The target is the MmcQ protein from Pseudomonadota.

Target sequence: MKREALFAAVFEKYQVEPDYPWDKFKDYAVLRHRYKRKWFGVVLSISGAKLGLESDEIVDIVNVKVMPSAVGSLRMQPGILPGYHMNKEHWITVLLDKVPDEDILGLLDESFSLTR

Starting minibinder sequence: GIDPIVSIRAYAKEDEKDNGLNIYYLVKTKSGEELLLGDDEFDAYYKEAPKNQDYDELDDLWNEALENVEIQ

All structures and binding outcomes here are computer predictions, not measurements.

What happens when the binder takes D15Q in a loop and D59W in helix 2? The starting design has no reliably modelled position on the target, so neither aspartate has known partners. The mutant is a poorer predicted binder. It loses two negative charges and gains a bulky ring, but its placement is also uncertain, so contacts cannot explain the result.

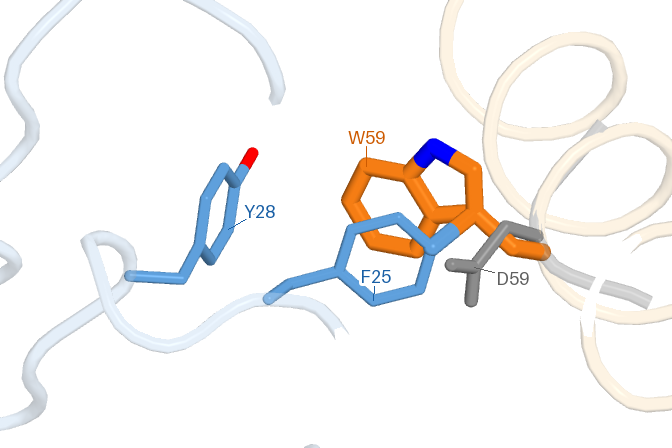
D59W with target Phe25 and Tyr28, the old binder overlaid on the new pose; the old side chain is gray, the new one orange and target residues blue. Only one of the repeated predictions is pictured each time, with dashes for its possible hydrogen bonds; the description keeps to bonds found in a majority of the models.

What does D18E do to the starting design? It lengthens the binder's loop residue Asp18, whose contacts are unknown, by one methylene group. The mutation is predicted to be neutral and is not kept. The charge is unchanged, and the binder still has no dependable placement.

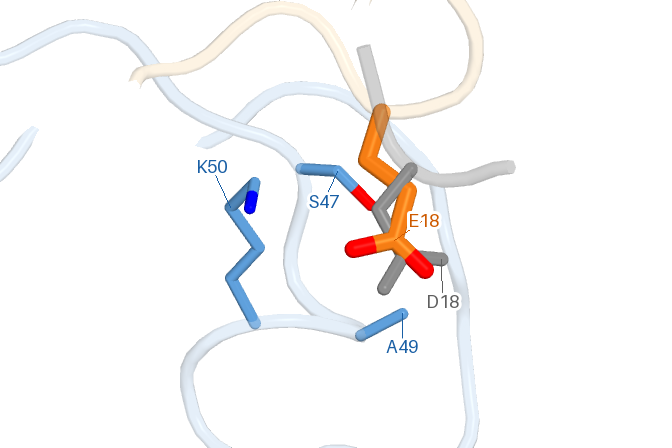
D18E with target Ser47, Ala49 and Lys50.

How do D39H in helix 1 and E67W in helix 2 fare? They replace the binder's Asp39 and Glu67, again without assignable partners. The pair is predicted to be deleterious. Two acids give way to rings, but the complex remains too uncertain to show which mutation matters or why.

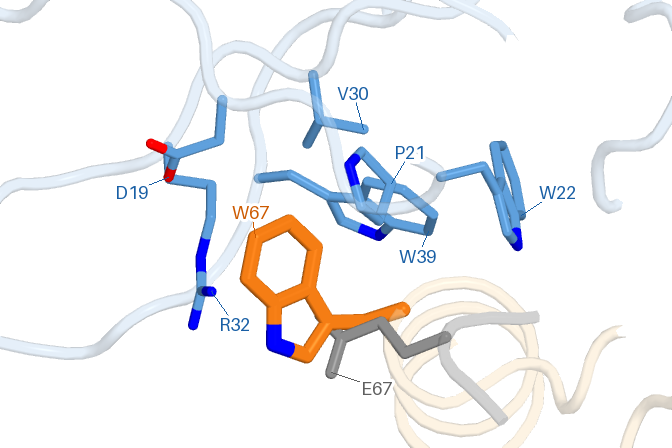
E67W with target Trp22, Arg32, Trp39 and their neighbours.

What about G20R with D59E? The binder's Gly20 lies in a loop and Asp59 in helix 2, neither with established contacts. This mutant is a poorer predicted binder, and the starting design remains the current lead. No trustworthy interface emerges, so lost glycine flexibility or an overlong acid are only guesses at the cause.

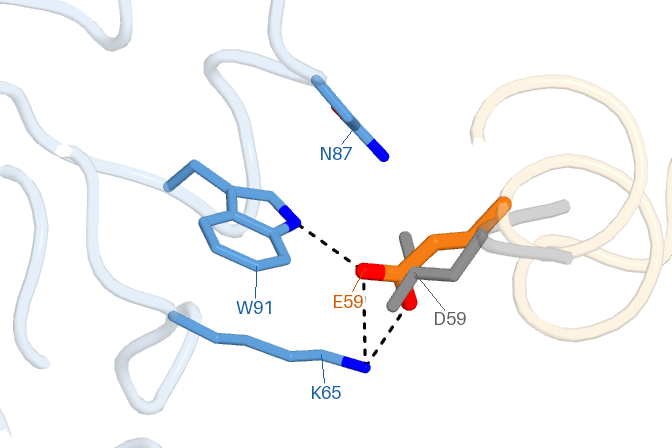
D59E with target Lys65, Asn87 and Trp91.

What follows from combining D18E with V69M? The binder's Asp18 and Val69 both lie in loops, with no known target partners. The pair is predicted to be beneficial, and the mutant becomes the current lead, now with a well-defined position on the target. Its Glu18 hydrogen-bonds to target Ser47 and lies against Ala49 and Lys50, though near the like charge of target Asp56. Its Met69 rests on target Trp22. Since D18E alone is neutral, V69M appears to make the difference, alone or together with it, perhaps because a long, flexible methionine fits well against an aromatic ring.

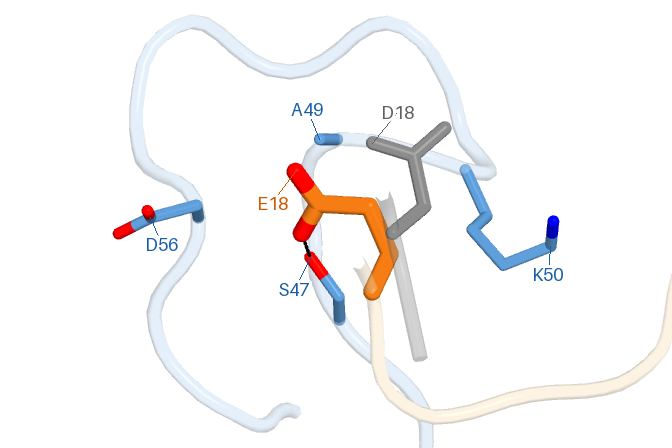
D18E with target Ser47, Ala49, Lys50 and Asp56.

How does the current lead respond to N22W and W62Q? In strand 2, binder Asn22 hydrogen-bonds to target Lys50. In helix 2, binder Trp62 lies against target His85, Met86 and Asn87 and hydrogen-bonds to the His85 backbone. The mutant is a poorer predicted binder. The new tryptophan only grazes target Lys50, while the glutamine bonds to the backbone of target His85 and Asn87 but keeps close packing only with Met86. The lost bond to the lysine, the lost aromatic surface or both may be responsible.

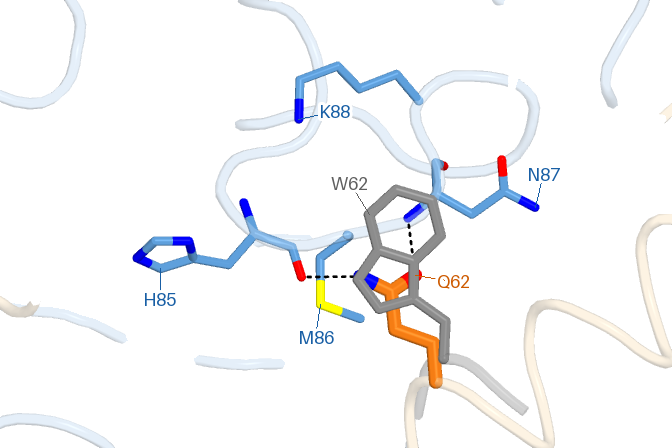
W62Q with target His85, Met86, Asn87 and Lys88.

What is the effect of Y55L and D60W, both in helix 2? Binder Tyr55 sits against target Glu89, and binder Asp60 forms a salt bridge with target Lys38. The pair is predicted to be deleterious. The binder can no longer be placed reliably. Replacing one half of a charge pair with a large hydrophobic ring is a plausible cause, though the tyrosine's loss may contribute.

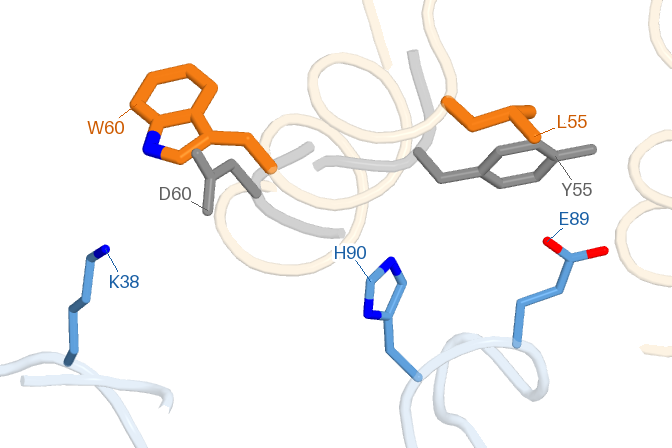
Y55L and D60W with target Lys38, Glu89 and His90.

What comes of Y46A with I71H? Binder Tyr46, in helix 1, contacts target Asn87 and Glu89, hydrogen-bonding to the former and to the backbone of the latter. The binder's loop residue Ile71 touches target Trp22 and Phe25. The mutations are predicted to be neutral and are set aside. Alanine makes no lasting contact, histidine lies against target Lys24 and Phe25, and binder Met69 also reaches that phenylalanine. Either the tyrosine contributes little, or gains elsewhere offset its removal.

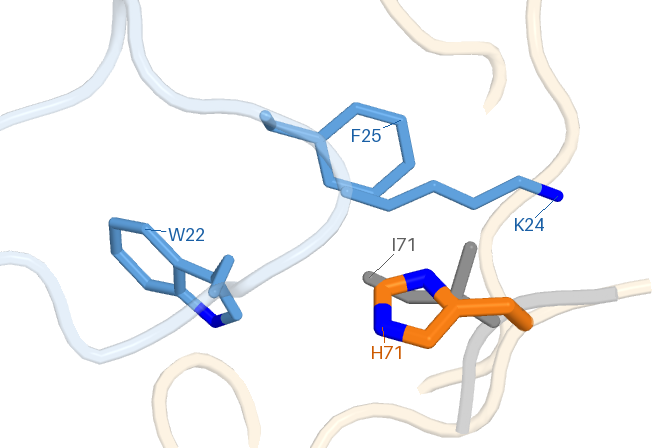
I71H with target Trp22, Lys24 and Phe25.

And if the mutations are Y46Q and N63H? Binder Tyr46 engages target Asn87 and Glu89 as before, while Asn63, in the binder's helix 2, rests on target Trp39. Predicted binding is about the same, so the current lead stays. Glutamine preserves the hydrogen bond to target Asn87, and histidine touches target Met86 and Trp91 as well as Trp39. These additions may be balanced by lost contact with target Glu89 and the loss of binder Trp62's bond to the target backbone.

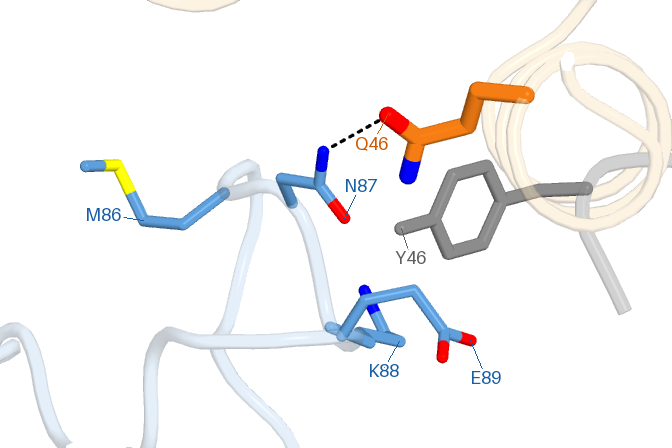
Y46Q with target Met86, Asn87, Lys88 and Glu89.

What happens with the smaller side chains of Y25A and L66V? Binder Tyr25, in strand 2, just brushes target His85. Binder Leu66, in helix 2, lies against target Trp39 and hydrogen-bonds through its backbone to target Trp22. The mutant is a poorer predicted binder, and its placement becomes uncertain. Valine is shorter than leucine and less suited to a helix, while the tyrosine may support the binder's own fold, so either mutation could be at fault.

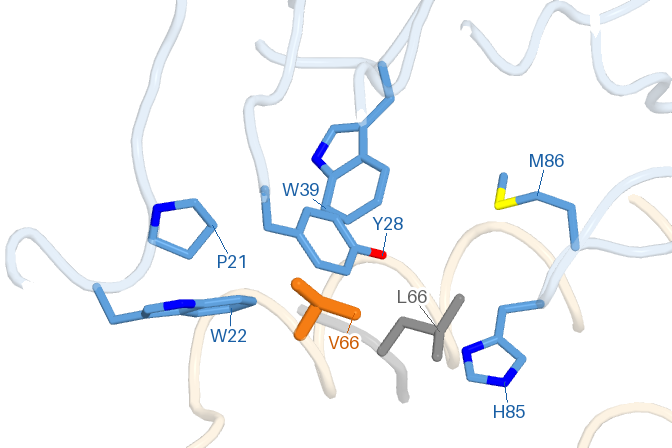
L66V with target Trp22, Trp39 and surrounding residues.

How does Y25A fare alongside L21W instead? Binder Tyr25 has only its slight contact with target His85, whereas binder Leu21, also in strand 2, nestles against target Phe25 and Tyr28 and bonds to the latter through its backbone. The combination is predicted to be deleterious. Tryptophan keeps both aromatic partners, but the backbone bond moves to target His85, and binder Glu18 and Asp39 lose hydrogen bonds. Both mutants carrying Y25A do worse, which casts suspicion on it without isolating it.

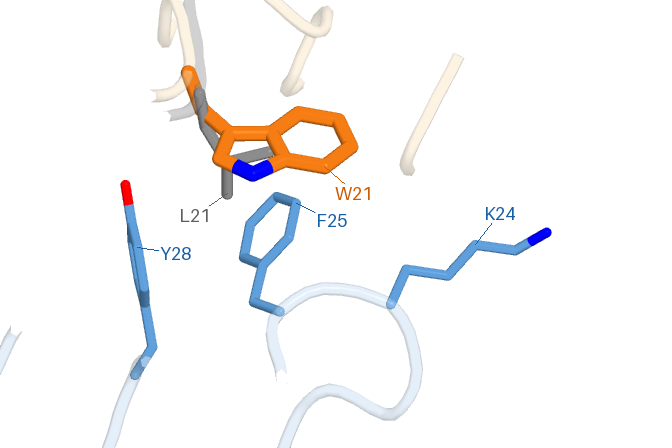
L21W with target Lys24, Phe25 and Tyr28.

What do L21Q and I71G do together? Binder Leu21 contacts target Phe25 and Tyr28, and binder Ile71 contacts target Trp22 and Phe25. The result is a poorer predicted binder with no dependable position on the target. A polar amide and a glycine probably leave too little hydrophobic surface to cover this aromatic patch.

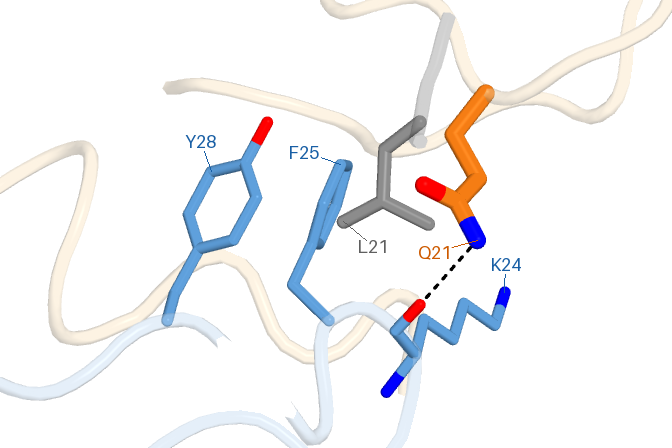
L21Q with target Lys24, Phe25 and Tyr28.

What about L21P with Y46V? These replace binder Leu21, beside target Phe25 and Tyr28, and binder Tyr46, beside target Asn87 and Glu89. The mutant is a better predicted binder and becomes the current lead. Proline keeps both aromatic contacts and adds target His85, although the backbone bond to Tyr28 is gone. Valine only skims the tyrosine's former partners, and binder Met69 gains target Phe25. Proline's compact nonpolar ring may suit this patch while stiffening the chain, but its share cannot be separated from valine's.

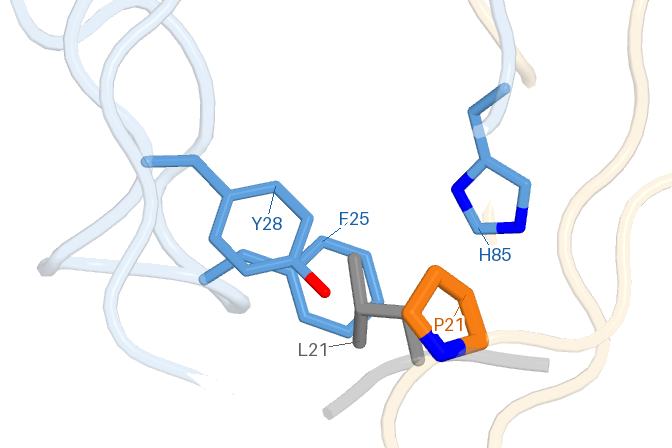
L21P with target Phe25, Tyr28 and His85.

What does M69W do on its own? Binder Met69 now lies across target Trp22 and Phe25. The mutation is predicted to be neutral, and methionine stays. Tryptophan keeps those partners and adds target Tyr28, but binder Ile71 loses contact with target Phe25. The larger ring may simply redistribute packing across the patch.

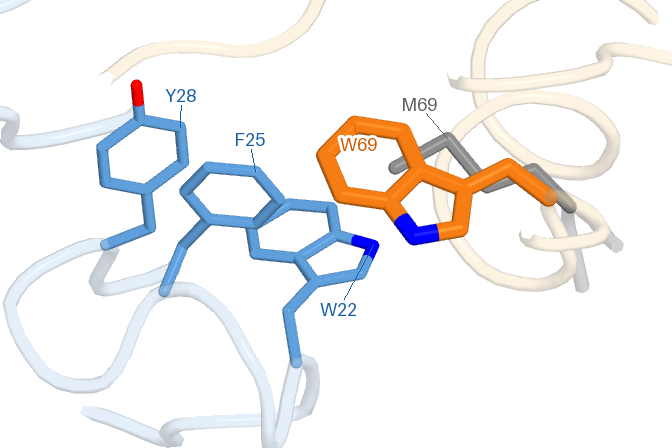
M69W with target Trp22, Phe25 and Tyr28.

How do P21V and L66M compare with the current lead? Binder Pro21 touches target Phe25, Tyr28 and His85, while binder Leu66 meets target Trp39 and bonds through its backbone to Trp22. The pair is predicted to be deleterious. Methionine retains leucine's contacts, whereas valine keeps only target Phe25. That points toward position 21, although a cost from the more flexible methionine cannot be excluded.

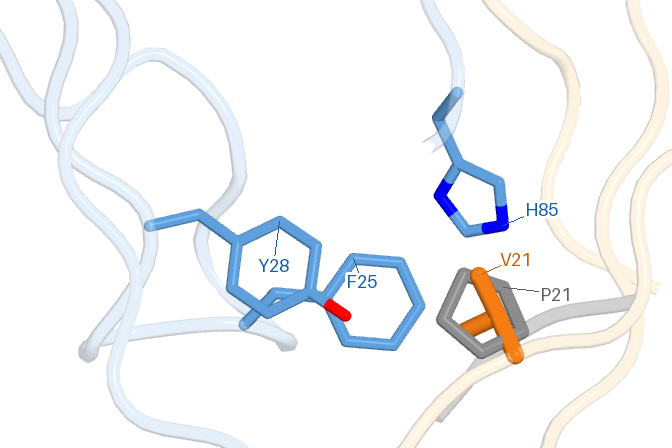
P21V with target Phe25, Tyr28 and His85.

What is the result of V46T with D60Q? Binder Val46 is in marginal contact with target Asn87 and Glu89, and binder Asp60 has its salt bridge to target Lys38. This mutant is a poorer predicted binder. Threonine has no persistent partner, and the uncharged glutamine hardly reaches the lysine. The lost salt bridge is the likelier cause, in keeping with the earlier D60W mutant, though neither changes position 60 alone.

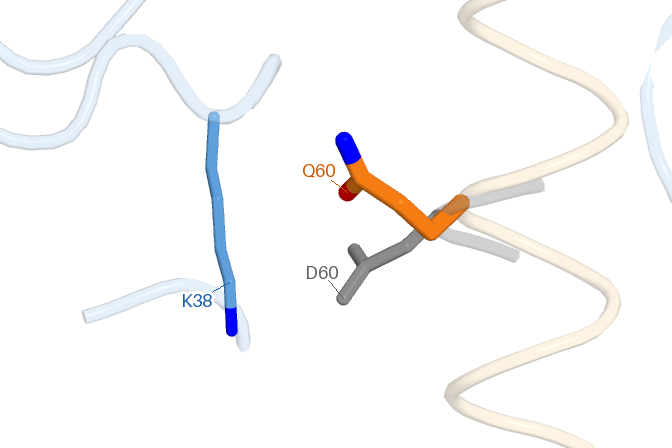
D60Q with target Lys38.

What happens with N63W alone? Binder Asn63 sits against target Trp39. The mutation is predicted to be deleterious. Tryptophan spreads over target Arg37, Lys38 and Trp39, and binder Glu67 gains polar contacts. However, binder Leu66 loses its backbone bond to target Trp22, and binder Met69 leaves target Phe25. The bulky ring seems to shift neighbouring interactions, a reminder that a larger footprint for one residue need not help the whole interface.

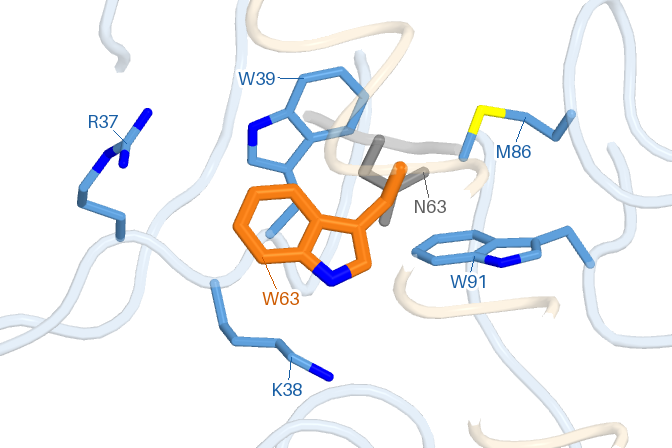
N63W with target Arg37, Lys38, Trp39, Met86 and Trp91.

How does D39E fare in helix 1? In the current lead, binder Asp39 makes only glancing contact with target His85. The mutant is a better predicted binder and is carried forward. Glutamate hydrogen-bonds to that histidine, probably because the extra methylene brings the same acidic group within comfortable reach.

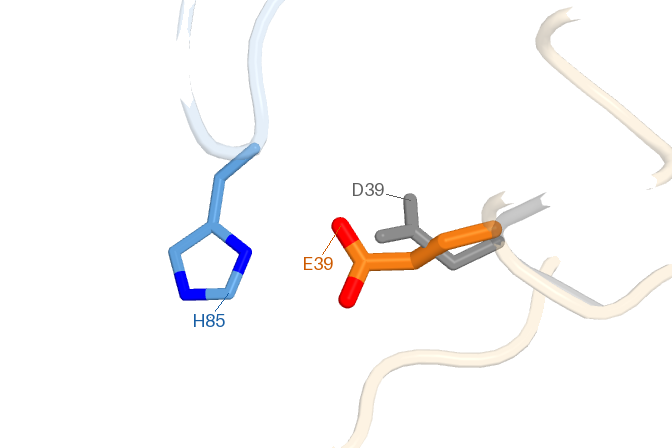
D39E with target His85.

What do the adjacent loop mutations E18Y and N19P do? Binder Glu18 by now has no stable target contact, while binder Asn19 lies against target Lys50. The pair is predicted to be beneficial and is kept. Tyrosine covers target Ser47, Ala49, Lys50 and Asp56, and proline only brushes that lysine. An uncharged ring may suit a surface containing an aspartate better than another acid does, and proline may steady the loop, but neither mutation is tested alone.

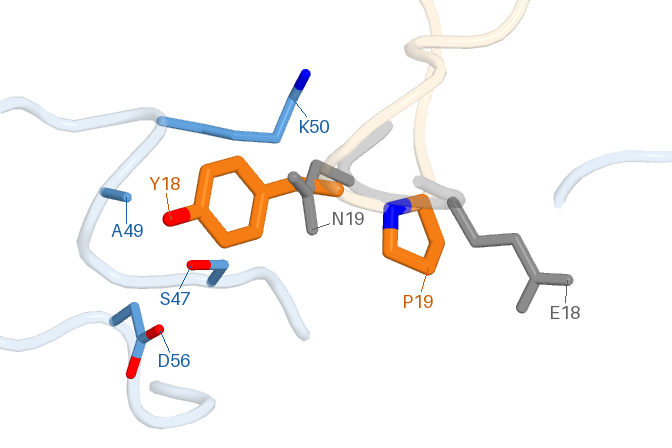
E18Y and N19P with target Ser47, Ala49, Lys50 and Asp56, the old binder overlaid on the new pose.

This mutant is the best design overall and a far better predicted binder than the start. It carries D18Y (by way of glutamate), N19P, L21P, D39E, Y46V and V69M.

Final sequence: GIDPIVSIRAYAKEDEKYPGPNIYYLVKTKSGEELLLGEDEFDAYVKEAPKNQDYDELDDLWNEALENMEIQ

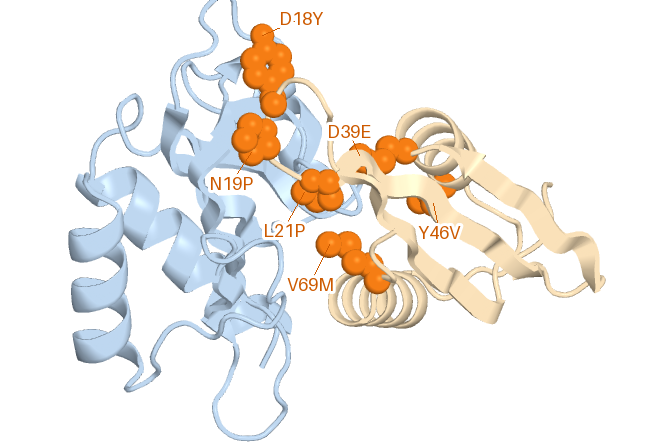
The whole final complex, with the target pale blue, the binder pale orange and side chains that differ from the start as orange spheres.

Against this target, the predictions favor nonpolar cover for the aromatic patch of Trp22, Phe25 and Tyr28, supplied by binder Pro21, Met69 and Ile71. Enlarging the methionine to tryptophan brings no gain. Helix 2 extends the packing, with binder Trp62 on target Met86 and Asn87, and binder Asn63 and Leu66 on target Trp39. Near target Ser47 and Lys50, the favored binder loop has tyrosine at 18 followed by proline.

Around this packing, the predictions favor acids that reach basic or polar partners. The clearest case is binder Glu39 with target His85, followed by binder Asp60 with target Lys38. The final model also pairs binder Glu14, Asp15, Asp43, Asp59 and Glu67 with target Lys24, Lys50, Lys88, Lys65 and Arg32, respectively, though none of these is tested singly. Binder position 46 appears tolerant.

The predictions argue directly against tryptophan at binder position 63. On the weaker evidence of paired mutations, they also discourage removing the binder's interface acids, replacing its Tyr25 or Trp62 with smaller residues, and stripping nonpolar surface from positions 21 and 71.